Scientist: The target is a YbaB/EbfC DNA-binding family protein from Actinomycetaceae. Its helical surface mixes oily side chains, which favor burial, with polar and charged ones, which need water or a partner. How does a helical minibinder cover one kind while satisfying the other?

The target sequence is: MNPEETYSAIENLLNEWQSQAEQKAIDSQKLVDDIAQVEVVAESQDRCVRVVVDSNGALTDLTLSEDMYDYEPGELAGTILDLFTQARSDVADQVRDLTSAAWGADSPDVEATMRSYRSPNRG

The starting binder is: SPAETIAKMSKVLDIIAVIRKLLPKWRRLAKKGKKRKARKMLNIILRLLSIVQEFLNNPDAPDDFDDDDMEEVEDEADEVEA

Colleague: We can judge each mutant against the template, meaning the best design so far. Every structure and binding effect we discuss is a computed prediction, not a measurement.

Scientist: What happens with P24→K in the binder's first helix, plus I45→V and Q53→D in its second?

Colleague: Predicted binding is essentially unchanged, so the template stays. K24 rests against target Y7 as the proline does, position 45 still only grazes target I10, and D53 takes over the glutamine's contact with target W17.

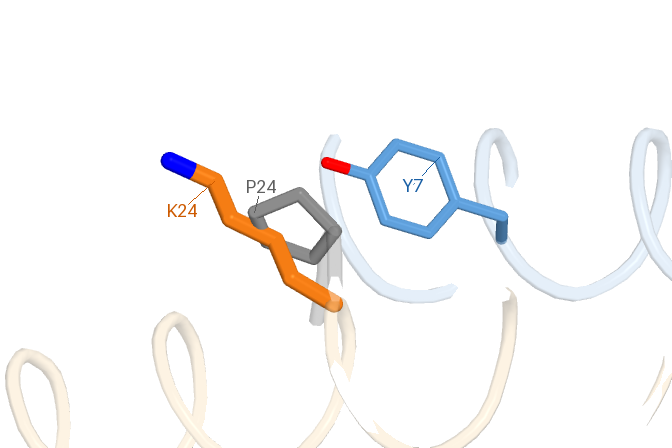
P24→K beside target Y7, with the old side chain gray, the new one orange and the target blue. In every panel, a dashed line is a polar contact in that particular model; some don't hold up in repeat predictions, and the text doesn't count them.

Scientist: And I16→H and W26→H in the first helix, with L49→F in the second?

Colleague: That is predicted to impair binding. H16 loses target W17, H26 hydrogen-bonds to target Y7 but leaves target P3 and T6, and F49 trades target I10 for L14. The more polar histidines may cover this surface poorly, though the swaps cannot be judged separately.

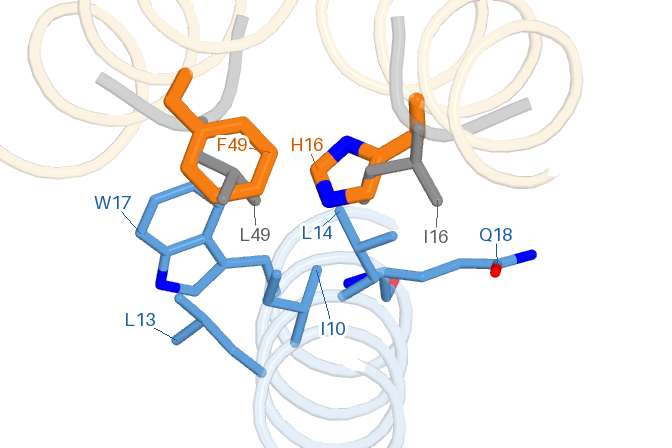
I16→H and L49→F near target I10, L14 and W17.

Scientist: What about A17→S, A30→S and R39→E?

Colleague: Expected affinity holds level. Binder positions 17 and 39 have no lasting target contact before or after, and the small serine at 30 meets target P3 as alanine does.

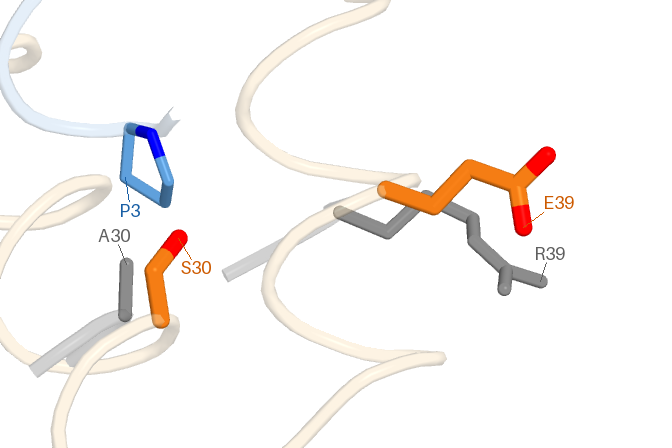
A30→S and R39→E, shown with target P3.

Scientist: Suppose the first helix takes P2→V, I6→A and L23→R.

Colleague: The result is a predicted loss. V2 keeps most of the proline's neighbors but loses target T113. Where I6 lies against target S28 and Q29, alanine only skims the serine. R23 adds a salt bridge to target E11 and a hydrogen bond to the backbone of target Y7, so new polar bonds may not repay thinner packing elsewhere.

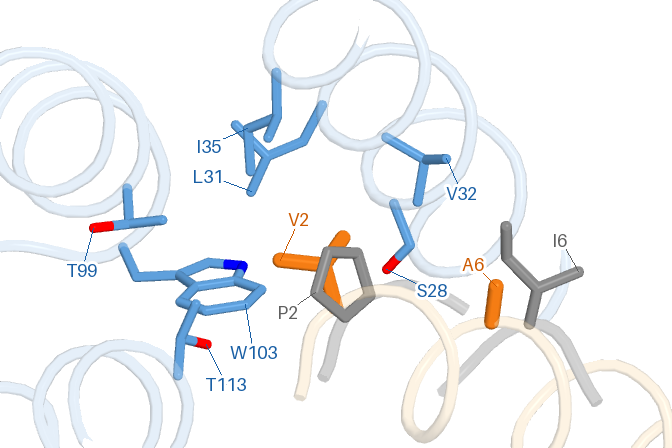
P2→V and I6→A near target S28, V32, W103 and T113.

Scientist: How do W26→F, Q53→W and the loop swap P59→E fare?

Colleague: They make little predicted difference. F26 keeps target P3 and T6 while losing target Y7, and binder L42 and I45 settle against target T6 and I10, perhaps compensating. W53 stays on target W17. E59 puts a negative charge near the acidic target D109, without an evident net cost.

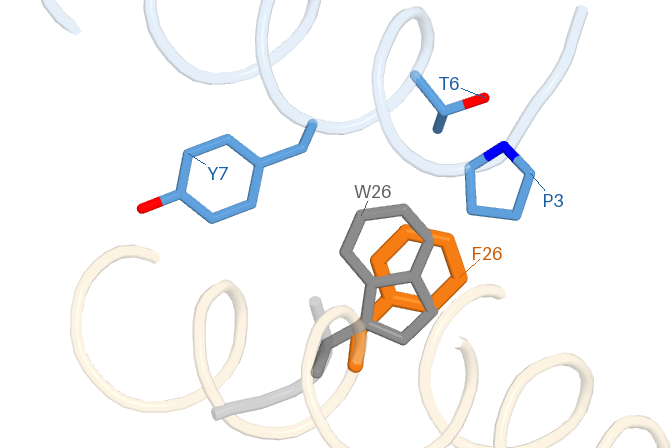
W26→F beside target P3, T6 and Y7.

Scientist: And W26→Y with K31→R and E54→L?

Colleague: Modelled binding is about the same. Tyrosine covers target P3 and T6 much as phenylalanine does. R31 preserves the positive charge and the salt bridge to target E4, while position 54 remains out of steady contact.

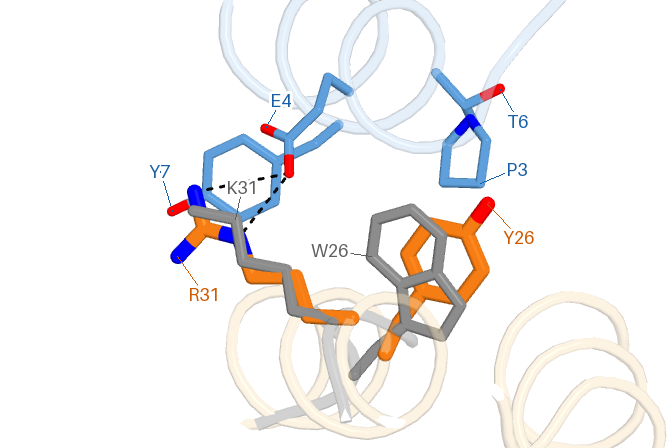
W26→Y and K31→R near target P3, E4, T6 and Y7.

Scientist: What do I16→D, R27→Q and L49→I do?

Colleague: They are expected to reduce affinity sharply. Binder I16 fits among target L14, W17 and Q18, but aspartate retains only the leucine. Q27 gives up the salt bridge to target E4, while I49 keeps target I10 and W17. I suspect the charge at 16, since stripping water from a carboxylate is costly beside oily residues.

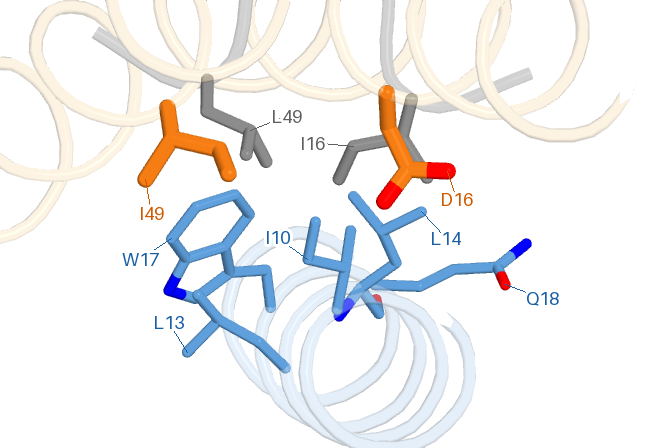
L49→I and I16→D near target I10, L14, W17 and Q18.

Scientist: What of I19→A, W26→F and Q53→E?

Colleague: No real change in affinity is predicted. Even alanine at 19 reaches target L14, which binder L49 now touches too, possibly making up the missing bulk. F26 again lets go of target Y7, and E53 remains against target W17.

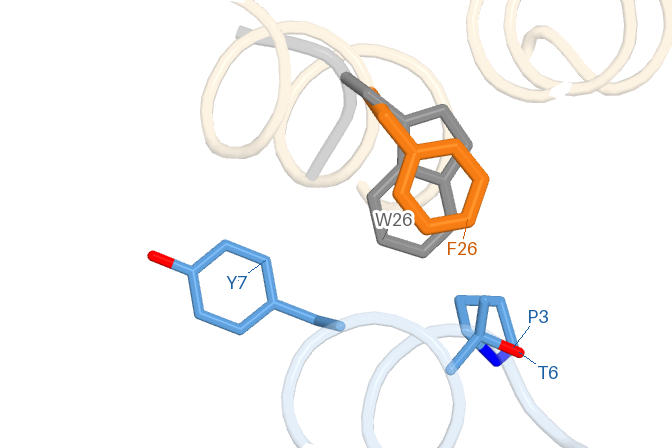
W26→F with target P3, T6 and Y7.

Scientist: And if I19→A comes with W26→Y and K31→R?

Colleague: This mutant also matches the template in predicted binding. A19 keeps target L14, Y26 covers target P3 and T6, and R31 pairs with target E4. Apparently the larger tryptophan ring is dispensable at 26.

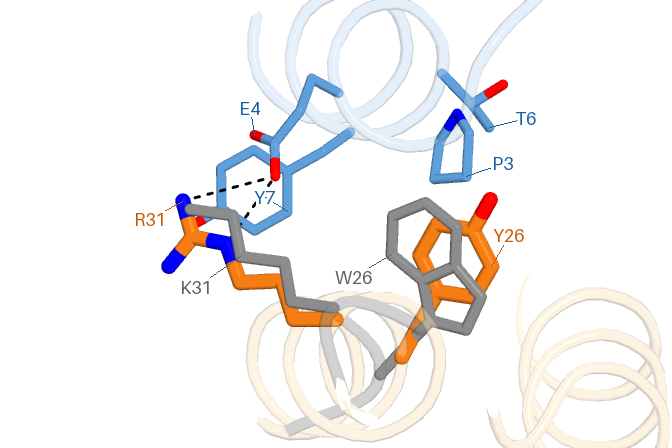
W26→Y and K31→R beside target P3, E4 and T6.

Scientist: How about S1→T at the binder's tip, with P24→Q and R27→Y?

Colleague: Predicted affinity hardly moves. T1 and Q24 make only glancing contacts. Y27 replaces the salt bridge to target E4 with a hydrogen bond and lays its ring against target P3 and Y7, which may be an even exchange.

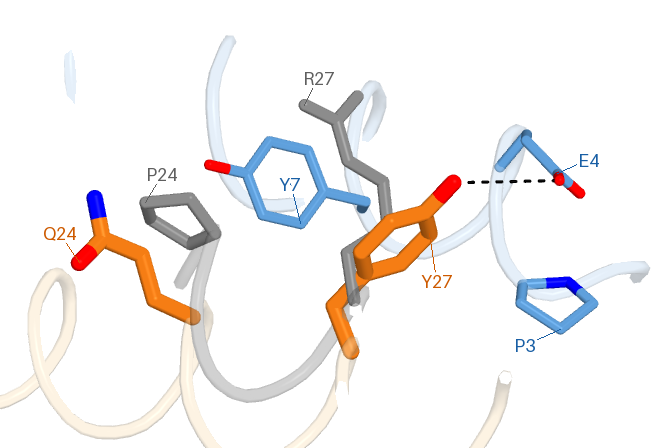
R27→Y and P24→Q near target P3, E4 and Y7.

Scientist: What follows from R27→Q, L42→A and D60→N?

Colleague: The predicted effect is neutral. Q27 loses the salt bridge to target E4, and A42 loses a faint contact with target I10. In the loop, N60 exchanges a salt bridge to target R115 for a hydrogen bond to target D109. Neither bridge seems essential, which strengthens my earlier suspicion of I16→D.

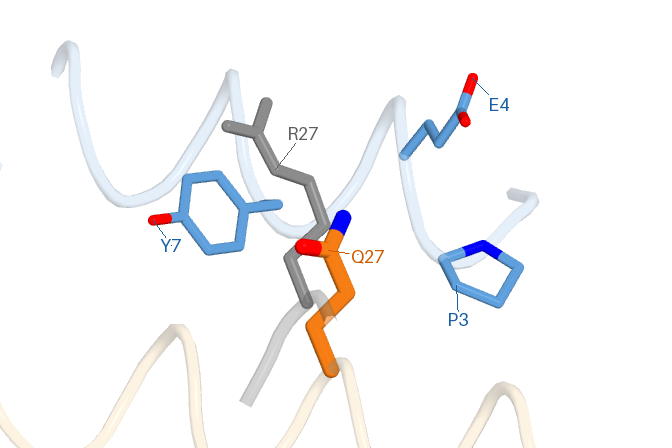
R27→Q beside target P3, E4 and Y7.

Scientist: Consider V12→T, L13→K and I19→W, midway along the first helix.

Colleague: Together they are predicted to impair binding. T12 and K13 barely reach the patch around target A21 that valine and leucine cover. W19 spreads over target I10, L13, L14 and W17, but binder I16 loses target L14 and binder L49 loses target I10. The large ring may displace its neighbors while the polar swaps loosen the packing.

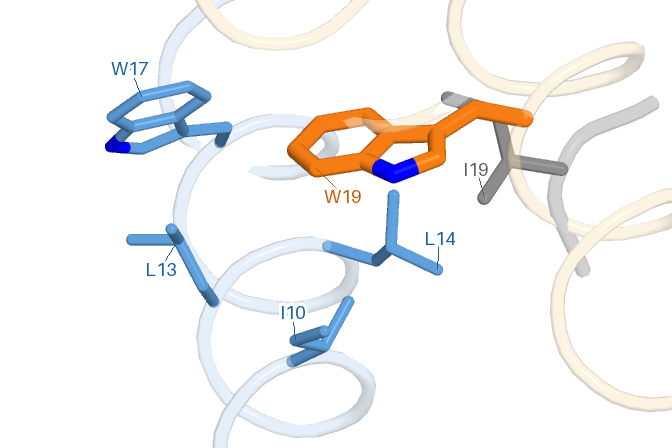
I19→W among target I10, L13, L14 and W17.

Scientist: And L13→S, I16→V and L56→E?

Colleague: A large predicted loss results. Binder L13 spans target Q18, A21 and E22, whereas serine just brushes the glutamine. V16 keeps only target L14. On the second helix, E56 leaves target W17 and A21 for a salt bridge to target K24. Removing so much nonpolar surface from the center probably outweighs that new pair.

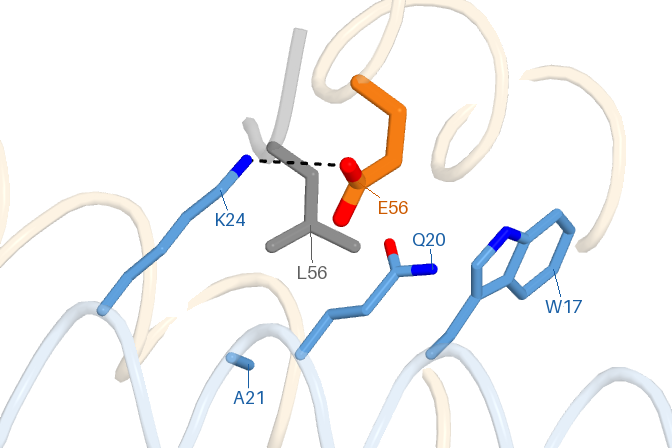
L56→E near target W17, A21 and K24.

Scientist: Where do P2→N, I6→Q and I45→L lead?

Colleague: They are expected to reduce affinity. N2 keeps target V32 and W103 but loses target S28, L31 and T113. Q6 hydrogen-bonds to the backbone of target A25 and leaves target Q29, while L45 finds no steady partner. An amide may suit the largely oily cluster around position 2 less well than proline's ring.

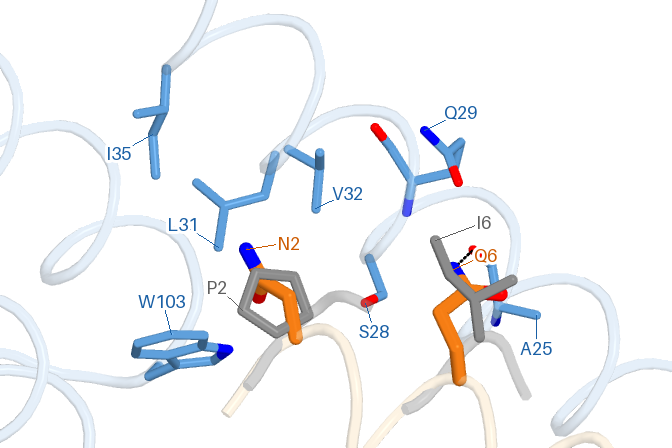
P2→N and I6→Q near target A25, S28, V32 and W103.

Scientist: What about P2→E, L13→M and L23→F?

Colleague: That mutant gives a predicted loss. E2 hydrogen-bonds to target S28 but brings a charge beside target L31, V32 and W103. M13 loses target A21, while F23 keeps target Y7, I10 and E11. Every mutant replacing binder P2 so far fares worse, though always with other swaps present.

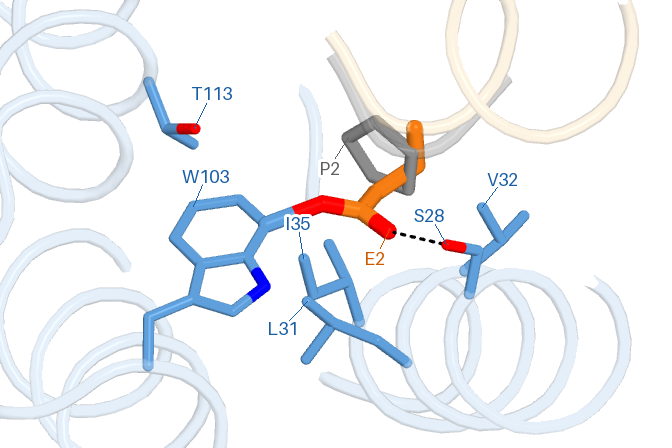
P2→E among target S28, L31, V32 and W103.

Scientist: How do W26→Y, V52→I and Q53→D fare?

Colleague: They are predicted to improve binding, and this mutant becomes the template. Y26 keeps target P3 and T6 but not Y7, and positions 52 and 53 still meet target W17. Binder T5 gains target K24 and W103, while binder L56 loses target A21. W26→Y and Q53→D both occur in neutral mutants, so isoleucine's extra carbon against the target tryptophan is a plausible contributor, but no mutant isolates it.

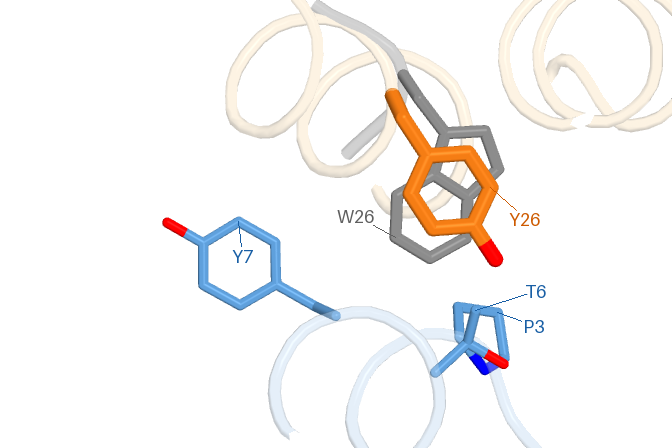
W26→Y beside target P3, T6 and Y7.

Scientist: On that template, what do I16→D, L49→E and L56→F do?

Colleague: They are expected to reduce affinity, so they are not kept. All three original side chains touch target W17. None of their replacements holds a steady contact, and the binder sits in a different pose. Acids on the oily face plausibly disfavor the original arrangement.

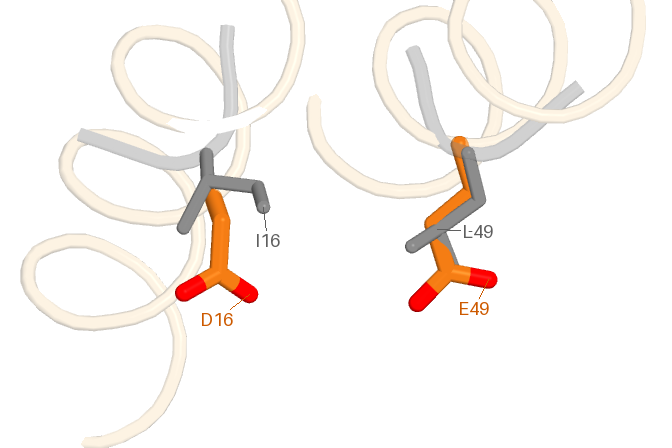
I16→D and L49→E, with the old binder laid onto the new pose and no target residue close enough to draw.

Scientist: And K8→R, V12→A and R20→K, all in the first helix?

Colleague: These are expected to enhance affinity, and all three enter the template. Unlike K8, R8 reaches the target, forming a salt bridge to its D109, though close to its positive K24. A12 withdraws from target A21, which binder L56 regains, and binder P2 picks up target I35. K20 keeps the hydrogen bond to target Q18 but loses target L14 and N15. The new bridge may help, as may closer seating around the smaller alanine.

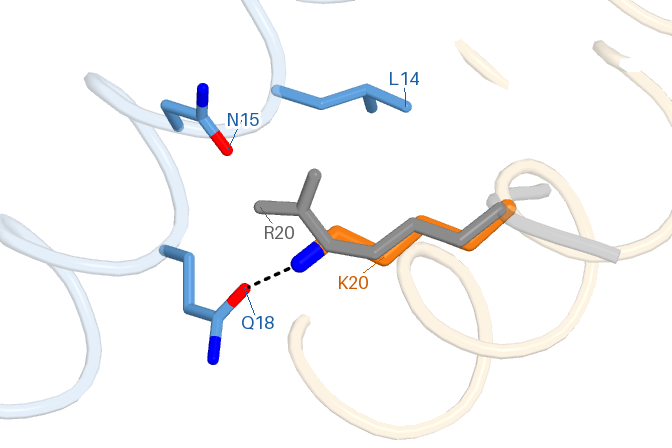
R20→K near target L14, N15 and Q18.

Scientist: What happens with I19→L, L49→T and L56→M?

Colleague: Predicted binding stays level, and the template stands. L19 still meets target L14. T49 loses target I10 but keeps target W17, while M56 adds target Q20 to the leucine's contacts. These uncharged replacements seem to preserve enough of the central packing.

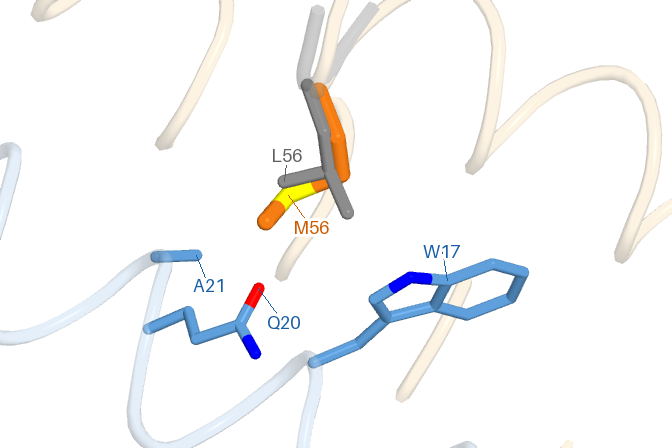
L56→M beside target W17, Q20 and A21.

Scientist: Which design is best overall?

Colleague: The one carrying W26→Y, V52→I and Q53→D together with K8→R, V12→A and R20→K. It shows a large predicted gain over the start, and its interface is modelled with confidence.

Its sequence is: SPAETIARMSKALDIIAVIKKLLPKYRRLAKKGKKRKARKMLNIILRLLSIIDEFLNNPDAPDDFDDDDMEEVEDEADEVEA

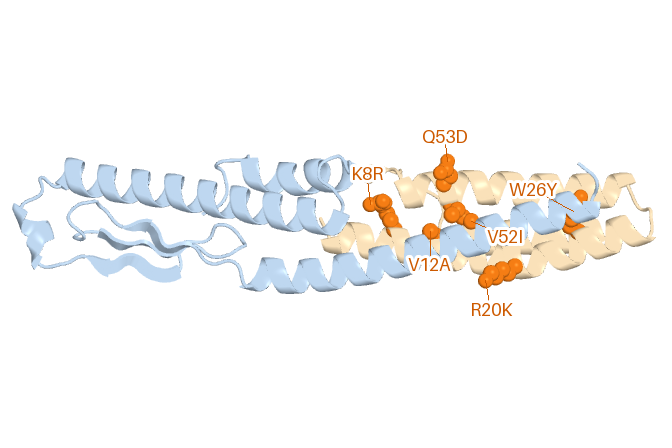
The final complex, with the target pale blue, the binder pale orange and side chains that differ from the start as orange spheres.

Scientist: So what does this target want from a binder?

Colleague: The predictions favor a long nonpolar face, although grouped swaps make each position's role an inference. At its center, binder L13 and I16 cover the stretch from target L14 to E22, while binder L49, I52 and L56 gather around target W17. At one end they favor binder P2 against target L31, I35 and W103, supported by binder I6. At the other, binder L23 lies across target Y7 and I10, and tyrosine, phenylalanine or tryptophan at 26 covers target P3 and T6.

Around that face, the favored design has R8 pairing with target D109, a small A12, and K20 hydrogen-bonding to target Q18. Binder positions 24, 27 and 53 accept varied chemistry. The predictions argue against acids at 16, 49 or 56, polar or shorter side chains at 13 and 16, and replacing the proline at 2. Above all, they favor keeping the central packing over trading it for a new salt bridge or hydrogen bond.